# Designing an antibody Fv against the Clp R domain of rice ClpC3

A protein surface that mixes nonpolar and charged side chains poses a chemical problem. Covering the nonpolar groups is favorable, but stripping water from the nearby charges is costly unless the binder supplies partners for them. The target here presents such a surface, built from helices and loops: it is the Clp R domain of the chloroplastic chaperone protein ClpC3 from Oryza sativa subsp. japonica.

Target sequence: FDMFTDKAIKAIMMAQEEARRLGHHAAGSEQLLLGVIGEGTGIGAKVLRGAGLSLKAARAEVEKMAGRGPGMVPMEIKFTPAAKNVLQASQEEAHQLGHNYVGSEHLLLGLLREHGAALVVLKNFQADPSNIRSEVIRMISD

Starting Fv: VH: QVQLVQSGAEVKKPGASVKVSCKASGYTFTDFYIHWVRQAPGQGLEWMGYIDPRRGTAKYNEKFRGKATMTSDTSASTAYMELSSLRSDDTAVYYCARRLLYGIGMGYWGQGTTVTVSS VL: DIVMTQSPSTLSASVGDRVTITCKASQDIRTILAWYQQKPGKAPKLLISDASTLASGVPSRFSGSGSGTEFTLTISSLQPDDFATYFCQQSGSLPLTFGQGTKLEIK

Modelled complex:
Amino acid sequence: FDMFTDKAIKAIMMAQEEARRLGHHAAGSEQLLLGVIGEGTGIGAKVLRGAGLSLKAARAEVEKMAGRGPGMVPMEIKFTPAAKNVLQASQEEAHQLGHNYVGSEHLLLGLLREHGAALVVLKNFQADPSNIRSEVIRMISD
Amino acid sequence: QVQLVQSGAEVKKPGASVKVSCKASGYTFTDFYIHWVRQAPGQGLEWMGYIDPRRGTAKYNEKFRGKATMTSDTSASTAYMELSSLRSDDTAVYYCARRLLYGIGMGYWGQGTTVTVSS
Amino acid sequence: DIVMTQSPSTLSASVGDRVTITCKASQDIRTILAWYQQKPGKAPKLLISDASTLASGVPSRFSGSGSGTEFTLTISSLQPDDFATYFCQQSGSLPLTFGQGTKLEIK
């Protein structure tokens, strides 16, 4: 049974805070992407920073694309179906790599599998998903 | 994995106070609120409030404001709830709980602490 | 405060029965609702998250449905282990509130 690492947990929680910041009632894959960047220290964050994504710039792009939500955000913020699919894909990616944990690198690999808002953000930064995947694998293997 | 382990049962007289502890393990204590829920004998569940261990601040159900004080000790990964000026109707089981990482609801519960107030 | 009202308060049923427990919220809570099972002397156990999602390790005979103000928990074929008290809980607004509970008893 795979466990989320402390860095993956922080990324997931920051995704909810990013959704709250914009007044959204649910966190999408684009908020999970912001969470991985915002966590700042894990392999997922390092790969994204190396691909040219800063938290400030990514937040601006997400707001431009998704807008602000209606406000009155509930105490508990759920994840959208797309974001839940990313979380499931992250666990599958960890399993396929033979890992008994799910780190921020696996969250990032899961984001690359979901054809949704997170990939649009990456494309807008000209960050190639296959290069990102290669860099994740390289950093895991060092 | 995530565990919440509470202090043992207490028997108190009216007018006394009691402090219940909830020791957390298996995760970073400051990342999640600890909620407190009471259950009087034969009754349902009542949310009392939470402590935010990162900020050291609490949010109370107004019904329990002035009765309950929620605190935490980050170095011991432990949350506390103190009940003051105990009355017989404070007799209940008191639970600590933590939310799911992603999802709705309290996924992790302490075993409960029975507080009995009798004259 | 959002009032959560469960029905019935007590339900008698036999092993193999299908049972349905209803929870009504006094205000729209979308799907921000959980169901718990509690056995005597034990802490509550999360069964259903977000109105309809099974929690980890929960048997597939449990299901949840609903949105807005009306929600149901269904057990498709009762097992001996299912005789317990069931609670719904909203977390869309503070204070968090529970239904009064439904005690499911063996007939």

All structures and binding effects described here are computed, and none is measured. Numbering runs sequentially along each chain rather than by an antibody convention. Binder residues carry the prefix VH or VL, while unprefixed residues belong to the target. Each mutant is built on and compared with the reference, meaning the best design so far. The first reference is the starting Fv, which has no reliably predicted position on the target.

## VH R54K + VH I104T

Combining VH R54K in CDR-H2 with VH I104T in CDR-H3 gives a mutant that scores below the reference. The first mutation keeps a positive charge, and the second makes a nonpolar side chain smaller and more polar. Neither design docks with confidence, and the two effects cannot be separated.

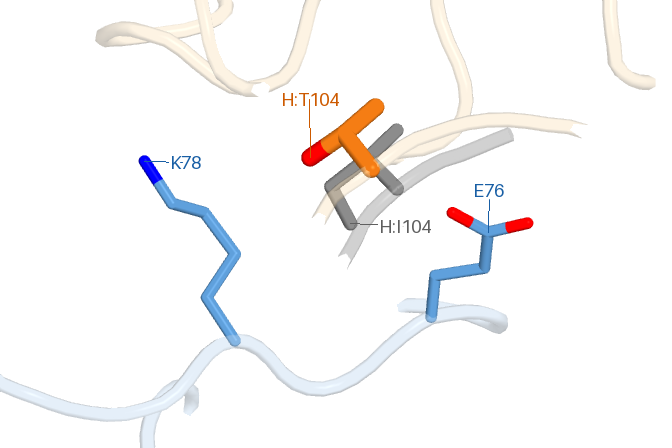
VH I104T is shown near E76 and K78, with the old side chain in gray, the new one in orange and target residues in blue. The close-ups each come from a single predicted structure, whose polar contacts are dashed; the discussion ignores those that don't recur across predictions.

## VH R99W

VH R99W, in CDR-H3, scores below the reference. A flexible cation gives way to a bulky aromatic ring, but the placement of the Fv remains uncertain, so no contact explains the drop.

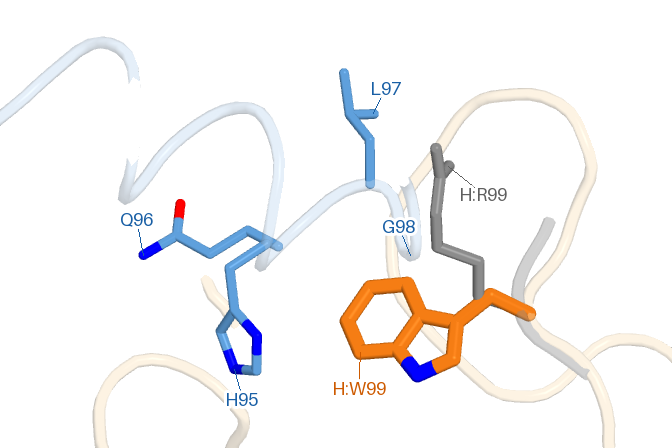
VH R99W appears with H95, Q96, L97 and G98, the old binder overlaid on the new pose.

## VH L101K

The CDR-H3 mutation VH L101K also scores below the reference. Lysine is harder to bury than leucine, which may matter here, although there is no dependable complex in which to check.

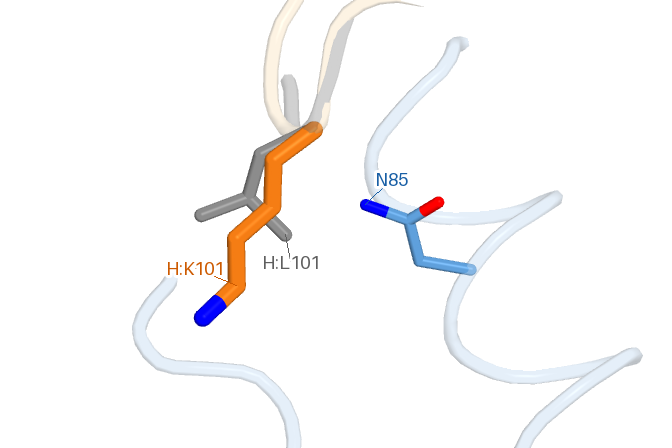
VH L101K is drawn with N85, the old binder superimposed on the new pose.

## VH Y102P

With VH Y102P, the Fv scores below the reference. Proline removes an aromatic ring and a backbone NH from CDR-H3 and restricts the shape of the loop. Any of these could contribute, since the binding mode is still unresolved.

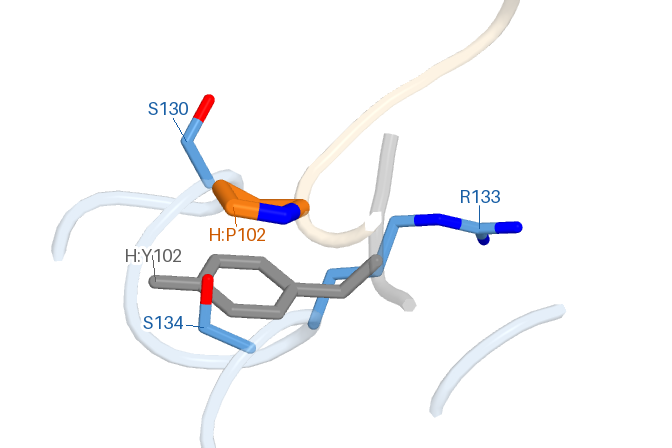
VH Y102P appears with S130, R133 and S134, the old binder placed on the new pose.

## VH D31T + VH R99K

The mutant carrying VH D31T in CDR-H1 and VH R99K in CDR-H3 scores below the reference. It loses a negative charge and trades a guanidinium for an amine with fewer hydrogen-bond donors. No trustworthy contacts emerge, and neither mutation can be blamed alone.

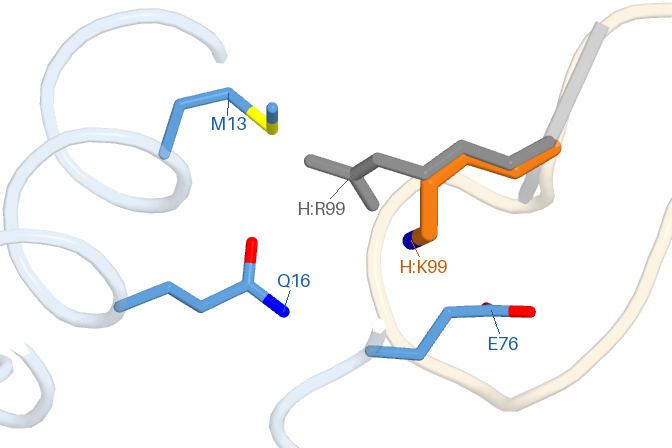
VH R99K is shown with M13, Q16 and E76.

## VH Y50A + VH I104A

Together, VH Y50A in CDR-H2 and VH I104A in CDR-H3 score below the reference. Both cut a large side chain back to a methyl group, plausibly removing useful packing surface, but the docking is again too uncertain to say. The starting Fv remains the reference.

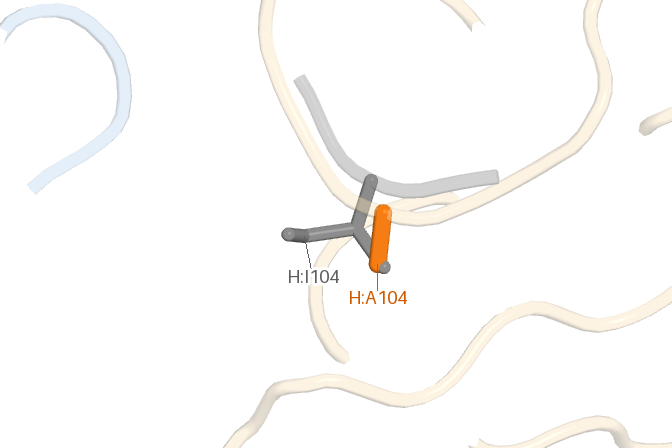
VH I104A is shown with the old binder overlaid on the new pose and no target residue near enough to draw.

## VL R30K + VL G92F

Pairing VL R30K in CDR-L1 with VL G92F in CDR-L3 produces a mutant that scores far above the reference. The Fv now has a confidently predicted pose. VL F92 rests against P74 in a target loop, and its backbone forms a hydrogen bond with the backbone of M75. VL K30 only grazes H25.

An aromatic ring is a good partner for proline, and replacing glycine may also steady the backbone for hydrogen bonding. The contacts make VL F92 the likelier contributor, but neither mutation is tested alone, so the gain belongs to the pair. Both are carried forward.

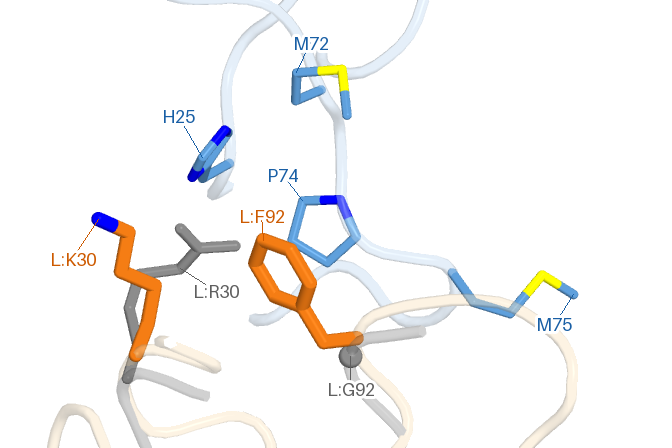
VL G92F and VL R30K are shown with H25, M72, P74 and M75.

## VH Y102I

VH Y102I scores above the reference. The old tyrosine in CDR-H3 lies against F4, F79 and L87 and hydrogen-bonds to Q91. Isoleucine keeps those nonpolar partners, adds I12 and gives up the hydrogen bond. A compact, branched hydrocarbon apparently suits this hydrophobic patch well enough to outweigh the lost polar contact. The earlier proline result, though obtained on the starting Fv, suggests that nonpolar character alone is insufficient. VH I102 joins the reference.

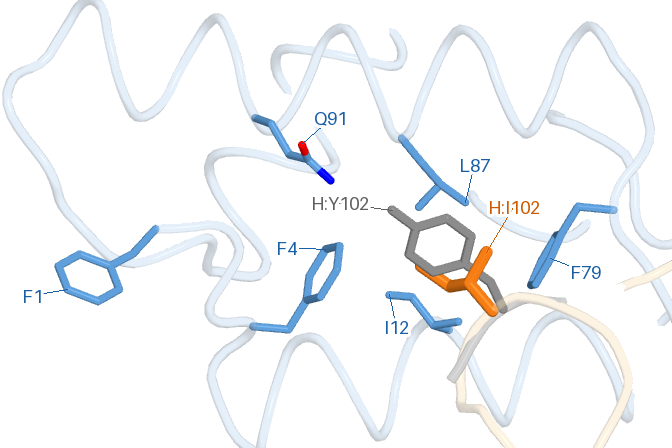
VH Y102I is drawn among F1, F4, I12, F79, L87 and Q91.

## VH I104L

The isomeric swap VH I104L scores below the reference. Either side chain lies along E76 and K78, whose methylene groups offer nonpolar surface beneath their charged tips. Elsewhere, the salt bridge from VL D50 to K84 disappears. Moving the branch point may shift the neighboring interface, although the local contacts do not explain the decline. Isoleucine stays.

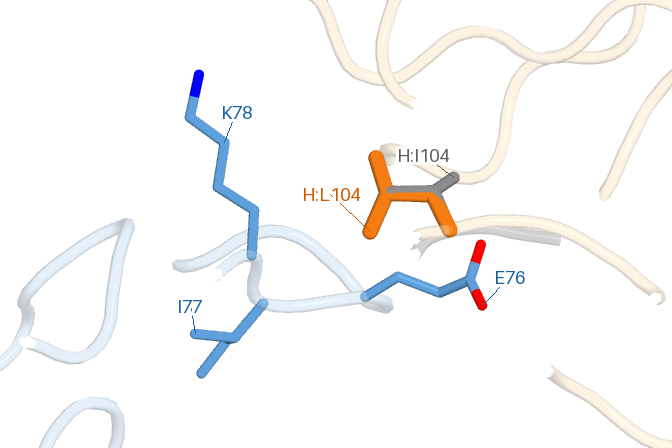
VH I104L appears beside E76, I77 and K78.

## VL D50R

Reversing a CDR-L2 charge with VL D50R gives a mutant that scores far below the reference. The aspartate sits against K78 and forms salt bridges with both K78 and K84. With arginine, the Fv can no longer be placed reliably. The likely cause is that a larger, positive side chain facing these lysines replaces attraction with repulsion. VL D50 is retained.

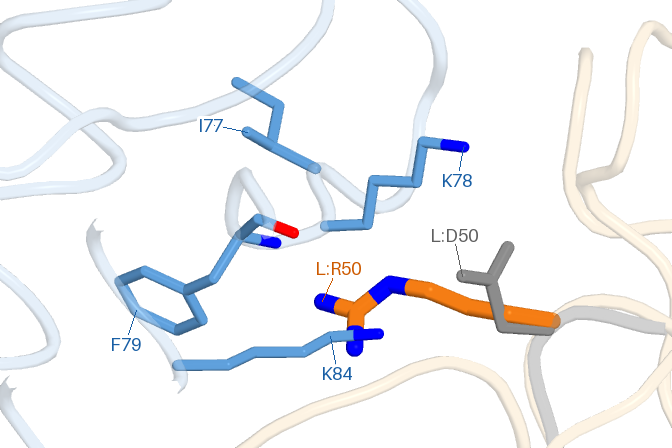
VL D50R is shown with I77, K78, F79 and K84, the mutant overlaid on the earlier design's pose.

## VH I104T

Made alone on the current reference, VH I104T scores below it. Threonine still meets E76 but loses the contact that isoleucine makes with K78. The salt bridge from VL D50 to K78 also goes, as does the contact between VH I102 and I12. Threonine shares isoleucine's branching and leucine shares its size, yet both fall short, suggesting that this position needs nonpolar bulk and shape together. The reference is unchanged.

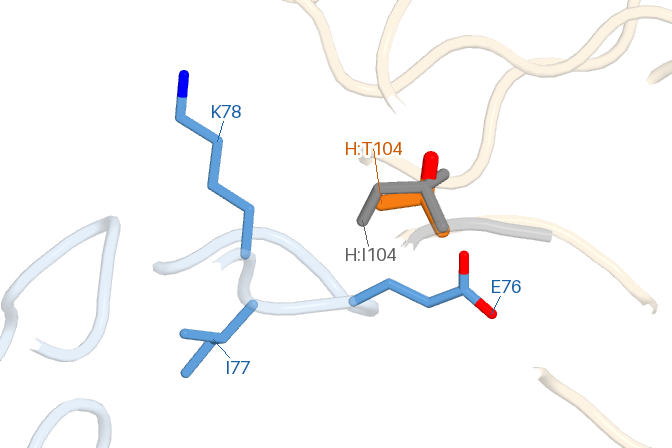
VH I104T is drawn with E76, I77 and K78.

## VH D31F

In CDR-H1, VH D31F scores above the reference. Aspartate only brushes I9 and M13, whereas phenylalanine settles against D6, I9 and M13 along one face of a helix. The ring probably helps by covering nonpolar surface, and removing a negative charge near D6 may help too. The gain comes despite losing the VH I102 contact with I12 and the VL D50 salt bridge to K84, so neither seems indispensable. The mutation is kept.

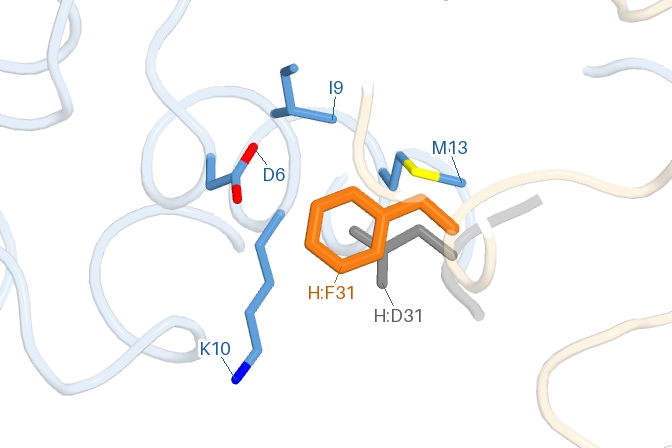
VH D31F is shown with D6, I9, K10 and M13.

## VL T53A

VL T53A, in CDR-L2, scores about level with the reference. Threonine makes only a marginal contact with K84, and alanine has no consistent target partner. This peripheral side chain seems to contribute little, and the mutation is not carried forward.

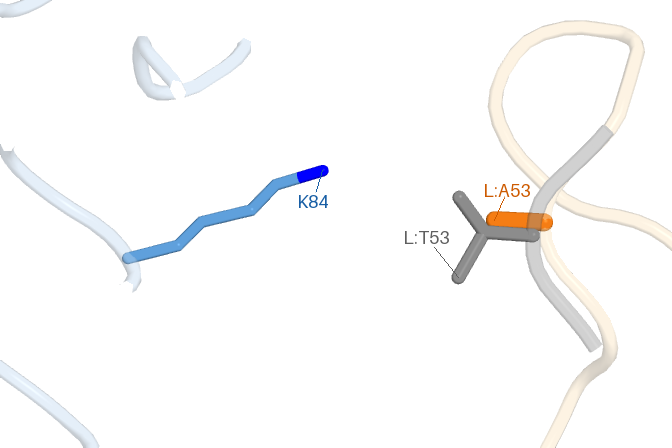
VL T53A appears with K84.

## VH Y33R

The CDR-H1 mutant VH Y33R scores above the reference and replaces it. Tyrosine presses against M75, while arginine scarcely reaches it. The contacts therefore do not explain this improvement, which comes with less direct packing at the mutated position.

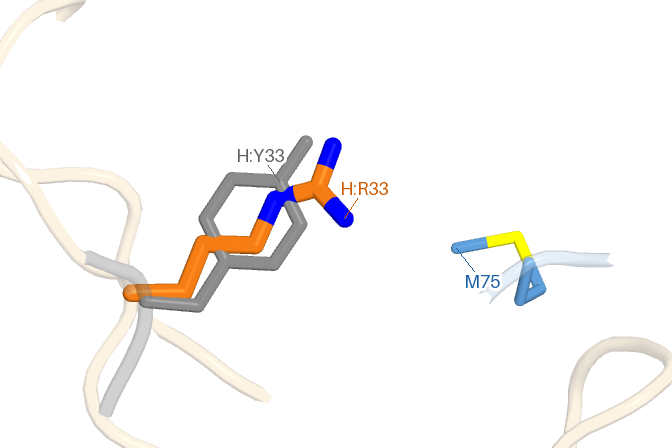
VH Y33R is drawn with M75.

## VH D31F + VH Y33R + VH Y102I + VL R30K + VL G92F

The best design overall carries these five mutations. It scores far above the starting Fv, and its interface is predicted with confidence.

Final Fv: VH: QVQLVQSGAEVKKPGASVKVSCKASGYTFTFFRIHWVRQAPGQGLEWMGYIDPRRGTAKYNEKFRGKATMTSDTSASTAYMELSSLRSDDTAVYYCARRLLIGIGMGYWGQGTTVTVSS VL: DIVMTQSPSTLSASVGDRVTITCKASQDIKTILAWYQQKPGKAPKLLISDASTLASGVPSRFSGSGSGTEFTLTISSLQPDDFATYFCQQSFSLPLTFGQGTKLEIK

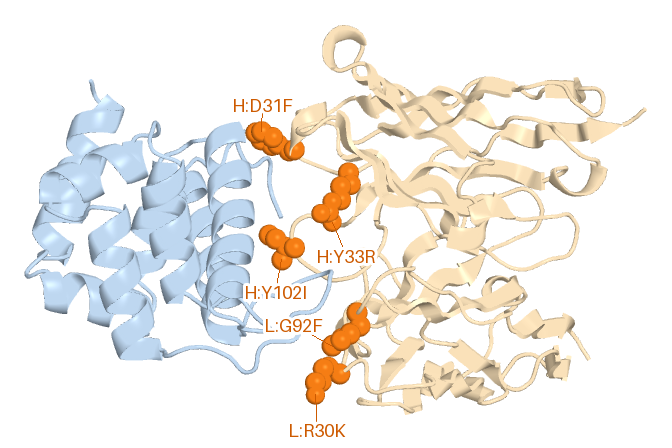
The whole final complex shows the target in pale blue and the binder in pale orange, with side chains that differ from the start as orange spheres.

## What this target wants from a binder

The predictions favor nonpolar side chains over the target's helical face and the adjoining hydrophobic patch. In the final model, aromatic VH F31 covers D6 and I9, VH F32 covers I9 and M13, and VH L101 meets I9 and I12. Branched VH I102 fits against F1, F4, F79 and L87. Polar residues complete this region, with hydrogen bonds from VH T28 to D6 and from VH R99 to Q16.

Along the loop from P74 to K78, the models favor packing combined with backbone hydrogen bonds. VL F92, introduced together with VL K30, joins VL I32 against P74, and VL L94 covers M75. The backbones of VL S91, VL F92 and VH G105 bond to the M75–E76 segment. K78 receives nonpolar contact from VH I104, a hydrogen bond from VL T31 and a salt bridge from acidic VL D50. Arginine is preferred to tyrosine at VH 33 for reasons that remain unclear, while VL 53 tolerates alanine.

The predictions argue most strongly against arginine at VL 50, facing the target's lysines. They also disfavor replacing VH I104, even with a close relative. Tryptophan at VH 99, lysine at VH 101 and proline at VH 102 are disfavored as well, though that evidence comes from designs without a dependable pose.